The target is the UPF0102 protein SAMN05421779_104404 from Rhodospirillales.

Target sequence: MIETPPTADSKGRRAENVAALTLRFLGWQIEARRFTSGRGSGAGEVDLVARKGPVLAFIEVKARPTTTEALEAVTADQRQRIARAAEGWIAKHPSDAQAQIRFDVIAVPASGRPLHLADAWRPEPEDSAKPRERWRGFAQNT

Starting nanobody, numbered sequentially along its chain: DVQLVESGGGLVQPGGSLRLSCAASESTYSFFLSAWYRQGPGEQRELVAVILSSGKTIYADSVKGRFTISRDNAKNMVYLLMSNLRPEDTAVYYCNRNNRSPWGQGTQVTVSS

Predicted starting complex, target first:
């Protein structure tokens, strides 16, 4: 049976499923998928919320061949929405304010293993006095 | 790497006030949360107050209404204003960002008559 051509949304769902399976194999507990919080311009969203030991990670998944490309694909607007989702999570789970909070990116290539960029970026404090800074990240094995 | 320096501790009478400060050695502002912890003699380190990147705050029940966490992003500073201090607030106070290394050396607060 020939499947219909993939849409952008179906490619994203496939990449997210692959990332979630990979994380579980590596010992992560998936706390939520496609977590959303708030409404309108204050809404937050993140692909995965996952825990391993003391770490609580808010993870965005991108169908890209490298972590560099995946990271570049997480736009400033997406980083803001992910940060708002993380705030919504803490509001619902106040004890998680004690977790080691991370913002990760997973690159899912068309073939090969997903690539996990741990601690890929950190949100800027919301403050009208500061311009947006360039995003910085580094790769880590998890 | 970033080094955190706590200051502002000291000896104070019950009912007194202190303001703790947390300075970072690097001028990066990329964090989701900043927090104050404390550790009393023979006790585990406990969360006292949190300020999130949005400015929202969260407090331990034991300090609500007495302590205020705040920040000055231009100076890369986080503060803890402690009011109506009690002997049980005696501890070494630590600041932290995202609950990860590095941790500072802490600042001693002693509340004694």
């Amino acid at each position: 049976m020939i499947e219909t051509p993939p849409t952008a949304d179906s490619k994203g769902r496939r990449a997210e499923n692959v990332a979630a399976l990979t994380l579980r194999f590596l010992g992560w507990q998936i706390e939520a998928r496609r977590f959303t919080s708030g409404r309108g311009s204050g809404a937050g969203e993140v692909d995965l919320v996952a825990r391993k030991g003391p770490v609580l990670a808010f993870i965005e998944v991108k169908a890209r061949p490298t972590t560099t490309e995946a990271l570049e694909a997480v736009t400033a607007d997406q980083r803001q929405r992910i940060a708002r989702a993380a705030e919504g999570w803490i509001a619902k789970h106040p004890s998680d304010a004690q977790a080691q909070i991370r913002f990760d990116v997973i690159a899912v290539p068309a073939s090969g293993r997903p690539l996990h960029l741990a601690d890929a970026w950190r949100p800027e404090p919301e403050d009208s006095a500061k311009p947006r800074e360039r995003w910085r990240g580094f790769a880590q094995n998890t | 790497d970033v080094q955190l320096v706590e200051s502002g501790g000291g000896l104070v009478q019950p009912g007194g006030s202190l303001r703790l400060s947390c300075a970072a050695s690097e001028s990066t502002y990329s964090f989701f949360l900043s927090a104050w912890y404390r550790q009393g003699p023979g006790e585990q380190r406990e969360l006292v107050a949190v300020i999130l990147s949005s400015g929202k705050t969260i407090y331990a029940d034991s300090v609500k209404g007495r302590f205020t966490i705040s920040r000055d992003n231009a100076k890369n500073m986080v503060y803890l204003l402690m009011s109506n201090l009690r002997p049980e607030d005696t501890a070494v106070y630590y600041c932290n960002r995202n609950n990860r290394s590095p941790w500072g050396q802490g600042t001693q607060v002693t509340v004694s008559s």

All structures and binding outcomes here are computed predictions, not measurements.

## Candidate 1

The binder's Phe32 (CDR1) changes to Trp, Ile58 (CDR2) to Leu and Asn99 (CDR3) to Leu. Phe32 fills a target pocket of Ala86, Glu87, Ile90, Ile101, Phe103 and Pro123, Ile58 grazes target Ile90, and Asn99 hydrogen-bonds to the target backbone.

The predicted interface is far less stable than that of the starting design, which remains the template for further mutation. No reliable pose emerges; Trp may overfill the pocket.

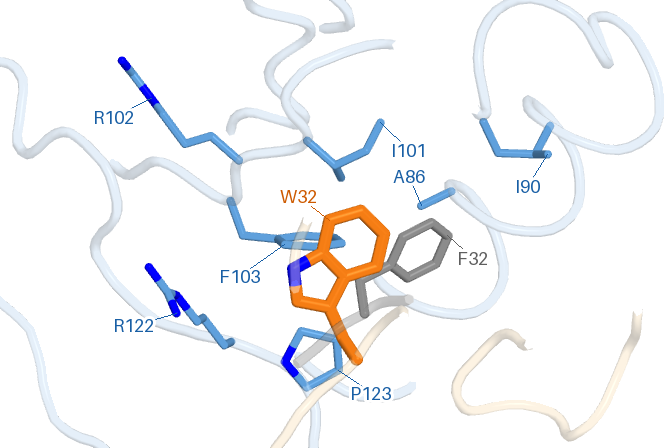
Phe32 to Trp, overlaid on the template's pose, with the old side chain gray, the new orange, and target residues including Ile101 and Phe103 blue. Throughout, dashed lines are the polar contacts of just the one model drawn; the description keeps to bonds found in a majority of the models.

## Candidate 2

CDR1 takes Ser30 to Glu and Phe32 to Met. Ser30 touches target Arg122 and hydrogen-bonds to Glu124, while Phe32 occupies the pocket.

Predicted binding suffers. The pose shifts, Glu30 finds no lasting partner, and Met32 only skims the pocket, suggesting that a flexible chain replaces the ring poorly.

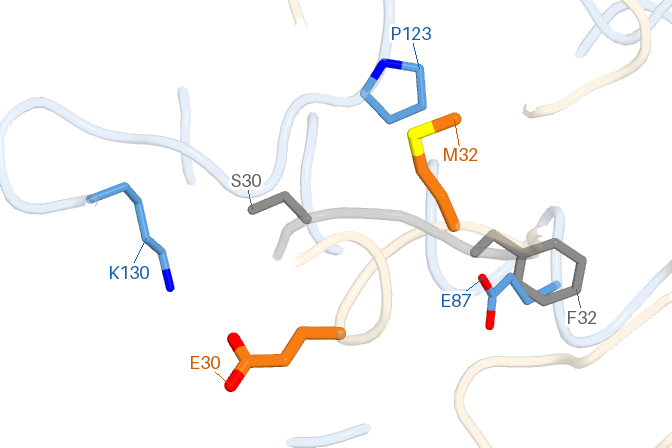
Phe32 to Met and Ser30 to Glu, with the template overlaid on the new pose and target Glu87 and Pro123 shown.

## Candidate 3

Tyr29 (CDR1), which lies against target Lys130, changes to Thr, and Leu52 (CDR2), against target Glu87, to Phe.

These mutations are expected to raise affinity, and the candidate becomes the template. Thr29 brushes target Pro125, while Phe52 spans Glu87 and Ile90. Broader nonpolar packing on this target helix may explain the gain, although neither mutation is isolated.

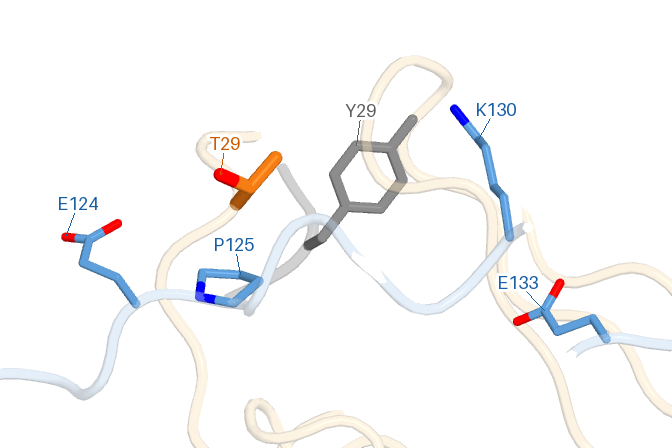
Tyr29 to Thr, with target Pro125 and Lys130.

## Candidate 4

The mutations are Lys56 to Arg in CDR2 and Asn99 to Ile. Lys56 forms a salt bridge with target Glu87; Asn99 contacts target Ala99 and hydrogen-bonds to the Gln98 backbone.

In this model, the pair appears to improve binding and is carried forward. Arg56 keeps the bridge but approaches the like-charged target Arg84, and Ile99 makes only glancing contact. The benefit may be indirect: in a shifted pose, binder Ser30 and Asn98 gain hydrogen bonds to target Arg122 and Ile101, respectively.

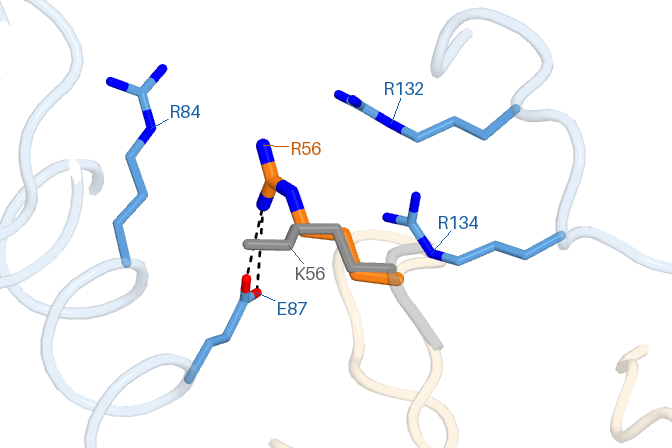
Lys56 to Arg, with target Arg84 and Glu87.

## Candidate 5

Ser34 (CDR1) changes to Met, Ser53 (CDR2) to Val and Arg100 (CDR3) to Tyr. Ser34 has no stable target contact, Ser53 shares a backbone hydrogen bond with target Glu126, and Arg100 scarcely reaches target Gln100.

The combination seems to help modelled binding and becomes the template. The pose adjusts, with Val53 lying along target Pro123, Glu124 and Pro125, and Tyr100 against target Pro54 and Gln100. Met34 remains unengaged. Nonpolar packing against the proline rings plausibly contributes.

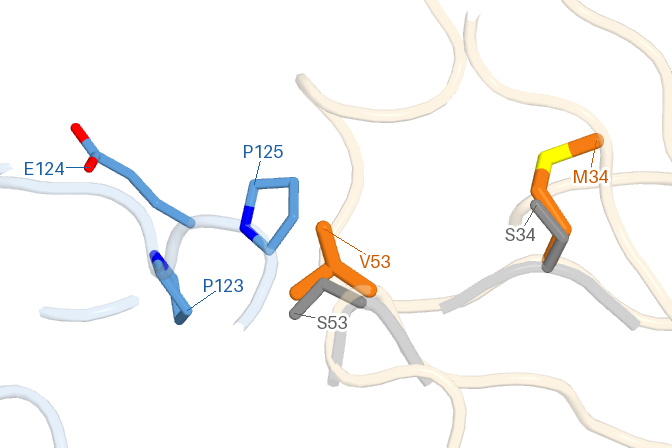
Ser53 to Val and Ser34 to Met, with target Pro123, Glu124 and Pro125.

## Candidate 6

This candidate combines Ser30 to Gln, Phe52 to Asn and Tyr100 to Phe. The Ser30 backbone hydrogen-bonds to target Arg122, Phe52 covers the helix, and Tyr100 meets target Pro54 and Gln100.

The computed interface is much less stable, and the binder cannot be placed reliably. Losing the nonpolar ring at position 52 is one possible cause.

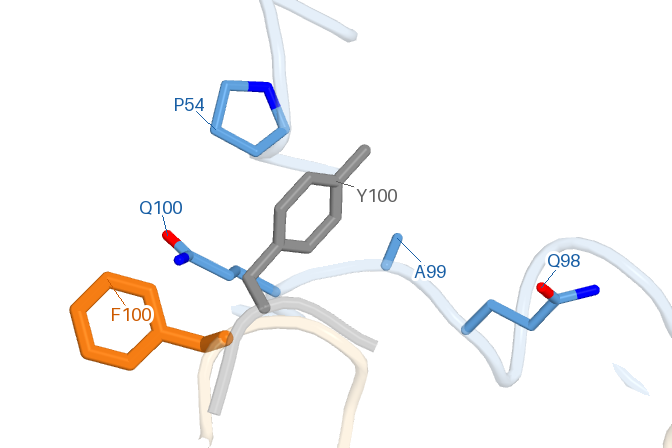
Tyr100 to Phe, overlaid on the template's pose, with target Pro54 and Gln100.

## Candidate 7

Phe32, in the pocket, changes to Leu, and Phe52, against target Glu87 and Ile90, to Tyr.

Binding suffers in the prediction. Leu32 stays in the pocket but loses Glu87. Tyr52 adds a hydrogen bond to the Glu87 backbone, while binder Ile58 leaves target Ile90. The added bond apparently cannot repay the lost packing.

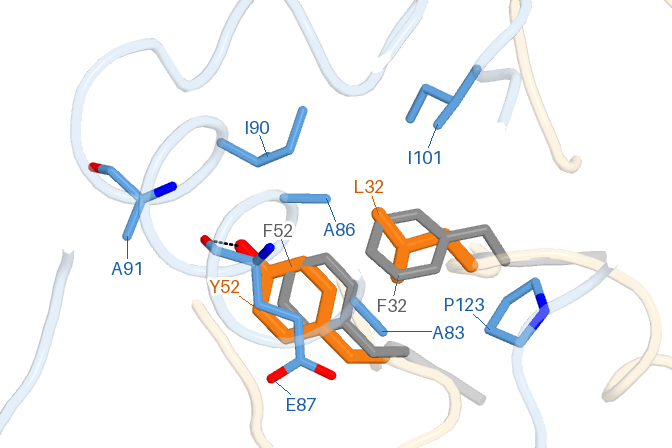
Phe32 to Leu and Phe52 to Tyr, with target Glu87, Ile90 and Ile101.

## Candidate 8

CDR2 takes Phe52 to Leu, Val53 to Pro and Ser54 to Thr. Phe52 rests on the helix, Val53 follows the target's Pro123 loop, and Ser54 hydrogen-bonds to target Glu87 and touches Glu126.

These mutations are expected to lower affinity sharply. Pro53 and Thr54 both hydrogen-bond to the target in a shifted pose, but Leu52 misses Ile90 and binder Arg56 loses its salt bridge. Reduced helix coverage may matter, consistent with candidate 3.

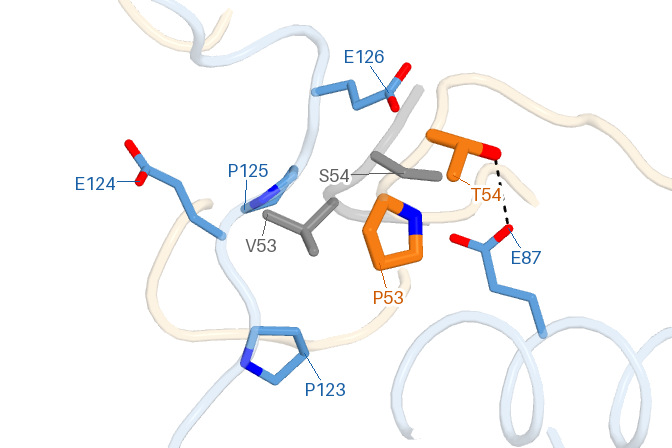
Val53 to Pro and Ser54 to Thr, with target Glu87, Pro125 and Glu126.

## Candidate 9

The pocket residue Phe32 changes to Val, Val53 on the target loop to His, and Asn98 (CDR3), lightly touching target Ala97 through Gln100, to Ser.

In this model, the binder appears worse at binding. The pose shifts: Val32 loses target Ala86 and Glu87, His53 retains only Pro123, and Ser98 stays peripheral. Thinner packing at both pocket and loop is a likely explanation.

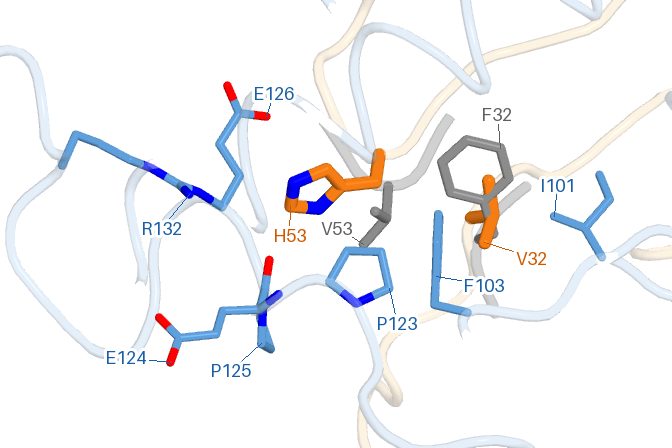
Phe32 to Val and Val53 to His, with target Ile101, Phe103 and Pro123.

## Candidate 10

Phe32 to Val in the pocket now accompanies Arg97 to Tyr and Tyr100 to Phe in CDR3. Arg97 grazes target Ala97 and Ala99; Tyr100 contacts target Pro54 and Gln100.

The set seems to hurt predicted binding greatly. Val32 reaches only target Ile101 and Phe103, Phe100 only Pro54, and Tyr97 nothing consistently. An underfilled pocket may compound weaker CDR3 packing.

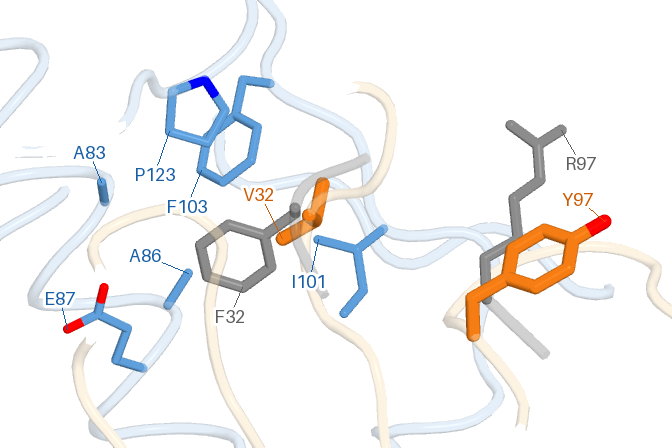
Phe32 to Val and Arg97 to Tyr, with target Ala86, Ile101 and Phe103.

## Candidate 11

The mutations are Ser54 to Asn, Arg56 to His and Tyr100 to Trp. Ser54 and Arg56 engage target Glu87, and Tyr100 lies on target Pro54 and Gln100.

The modelled interface is plausibly less stable. In a shifted pose, Asn54 and His56 hydrogen-bond to Glu87 without a salt bridge, and Trp100 keeps only Pro54. Binder Leu33 and Ile99 also lose packing, so the cost may be distributed.

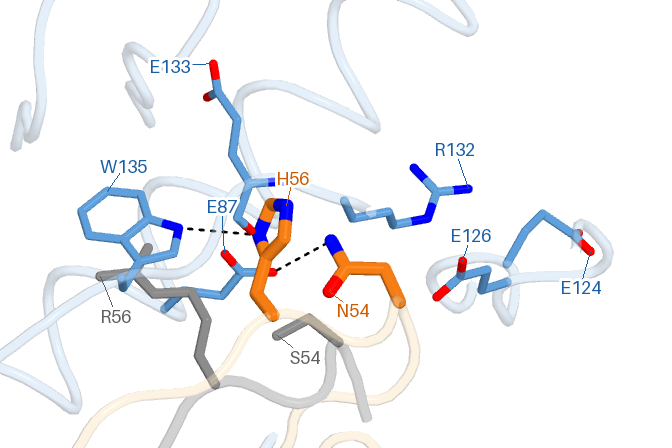
Arg56 to His and Ser54 to Asn, with target Glu87 and Glu126.

## Candidate 12

Phe32 changes to Tyr in the pocket, and Phe52 to Asp beside target Glu87 and Ile90.

Predicted binding suffers severely, with no dependable pose. Asp52 could repel Glu87, and the Tyr32 hydroxyl may be costly to bury among nonpolar residues.

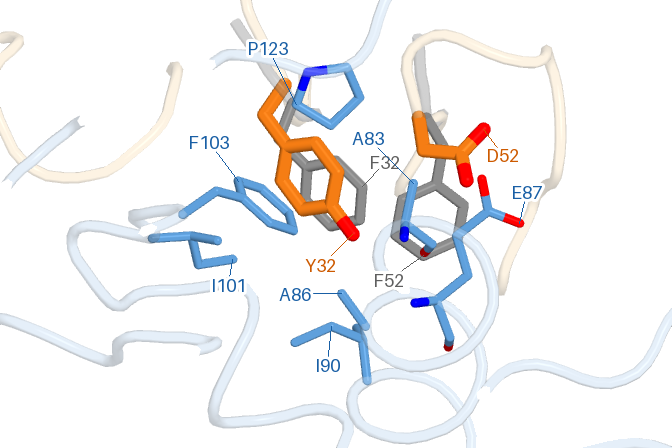
Phe32 to Tyr and Phe52 to Asp, overlaid on the template's pose, with target Glu87, Ile90 and Phe103.

## Candidate 13

In CDR2, Val50, which brushes target Ala97, changes to Ile, and Ser54, hydrogen-bonded to target Glu87, to Leu.

The mutations are expected to leave affinity about the same, and the template is kept. Ile50 settles against Ala97, while Leu54 loses the hydrogen bond and binder Arg56 its salt bridge. Either new packing compensates, or these polar contacts contribute little.

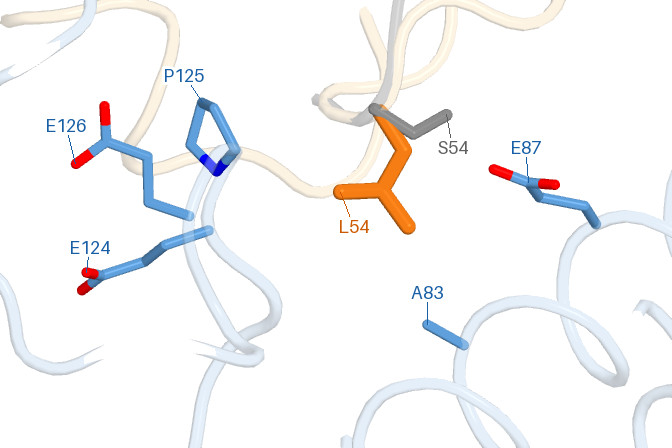
Ser54 to Leu, with target Ala83, Glu87 and Pro125.

## Candidate 14

Phe32 changes to His, Phe52 to Pro and Tyr100 to Gly, replacing the rings on the pocket, the helix and target Pro54.

In this model, the binder appears far worse at binding. It docks differently, with His32 hydrogen-bonded to target Glu124 and Pro52 and Gly100 making only faint contacts elsewhere. The original rings probably anchor the template's pose together.

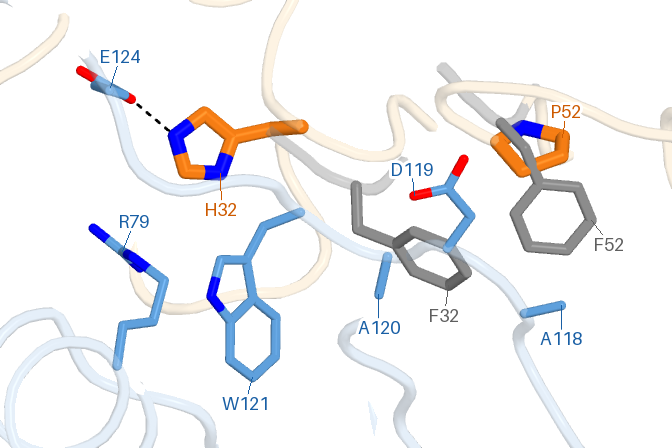
Phe32 to His and Phe52 to Pro, with the template overlaid on the new pose and target Asp119 and Glu124 shown.

## Candidate 15

Ser30, bonded through its backbone to target Arg122, changes to Glu; Phe32, in the pocket, to Ile; and Tyr100, on target Pro54 and Gln100, to Gln.

The combination seems to hurt computed binding. Glu30 loses the hydrogen bond, Ile32 misses target Ala86 and Glu87, and the binder's Gln100 hardly reaches Pro54. Both replacements for rings may offer too little packing surface.

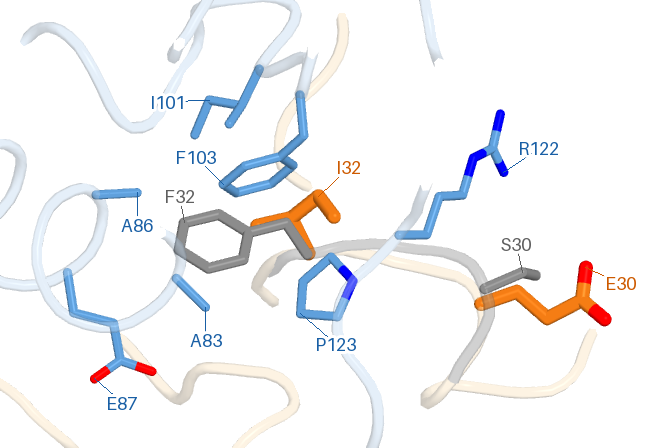
Phe32 to Ile and Ser30 to Glu, with target Ala86, Phe103 and Arg122.

## Candidate 16

Leu33 (CDR1), against target Ala97 and Ile101, changes to Tyr, as does Phe52 on the helix.

The predicted interface is much less stable. Both tyrosines hydrogen-bond to the target backbone, but binder Ile58 loses target Ile90 and Ala91, and Tyr100 loses target Gln100. Ile58 also loses packing in candidate 7, suggesting that Tyr52 disturbs it.

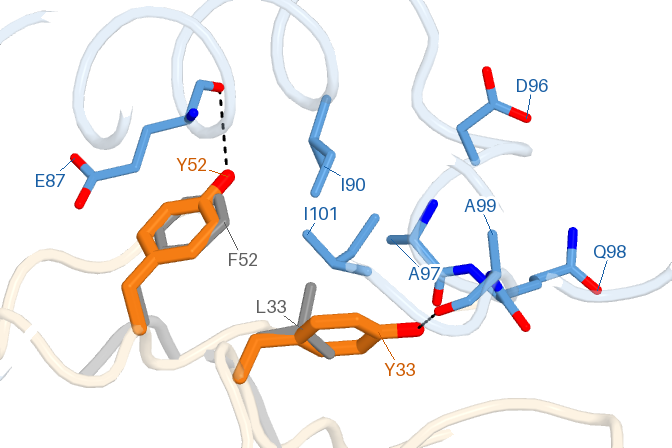
Leu33 to Tyr and Phe52 to Tyr, with target Glu87, Ile90 and Ala97.

## The resulting design

Candidate 5 is the best design, predicted to bind far better than the start. It carries Tyr29 to Thr, Ser34 to Met, Leu52 to Phe, Ser53 to Val, Lys56 to Arg, Asn99 to Ile and Arg100 to Tyr.

Final sequence: DVQLVESGGGLVQPGGSLRLSCAASESTTSFFLMAWYRQGPGEQRELVAVIFVSGRTIYADSVKGRFTISRDNAKNMVYLLMSNLRPEDTAVYYCNRNIYSPWGQGTQVTVSS

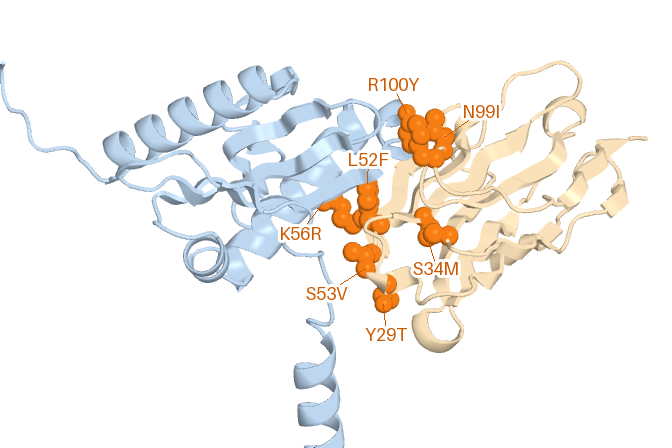
The final complex, with the target pale blue, the binder pale orange and mutated side chains as orange spheres.

The predictions favor an interface built on nonpolar packing, although no mutation is tested alone. They prefer Phe at binder position 32 for the pocket around target Ile101 and Phe103, and Phe at 52, alongside Ile58, for the helix at target Ile90. Val at 53 suits the target's Pro123 loop, Leu at 33 meets target Ala97 and Ile101, and Tyr at 100 spans target Pro54 and Gln100. Binder Ser54 and Arg56 supply polar partners for target Glu87, but those bonds appear replaceable.

The predictions disfavor smaller, larger or more polar side chains at 32, polar or smaller ones at 52, and replacement of Tyr100. Above all, they argue against gaining hydrogen bonds at the expense of close packing.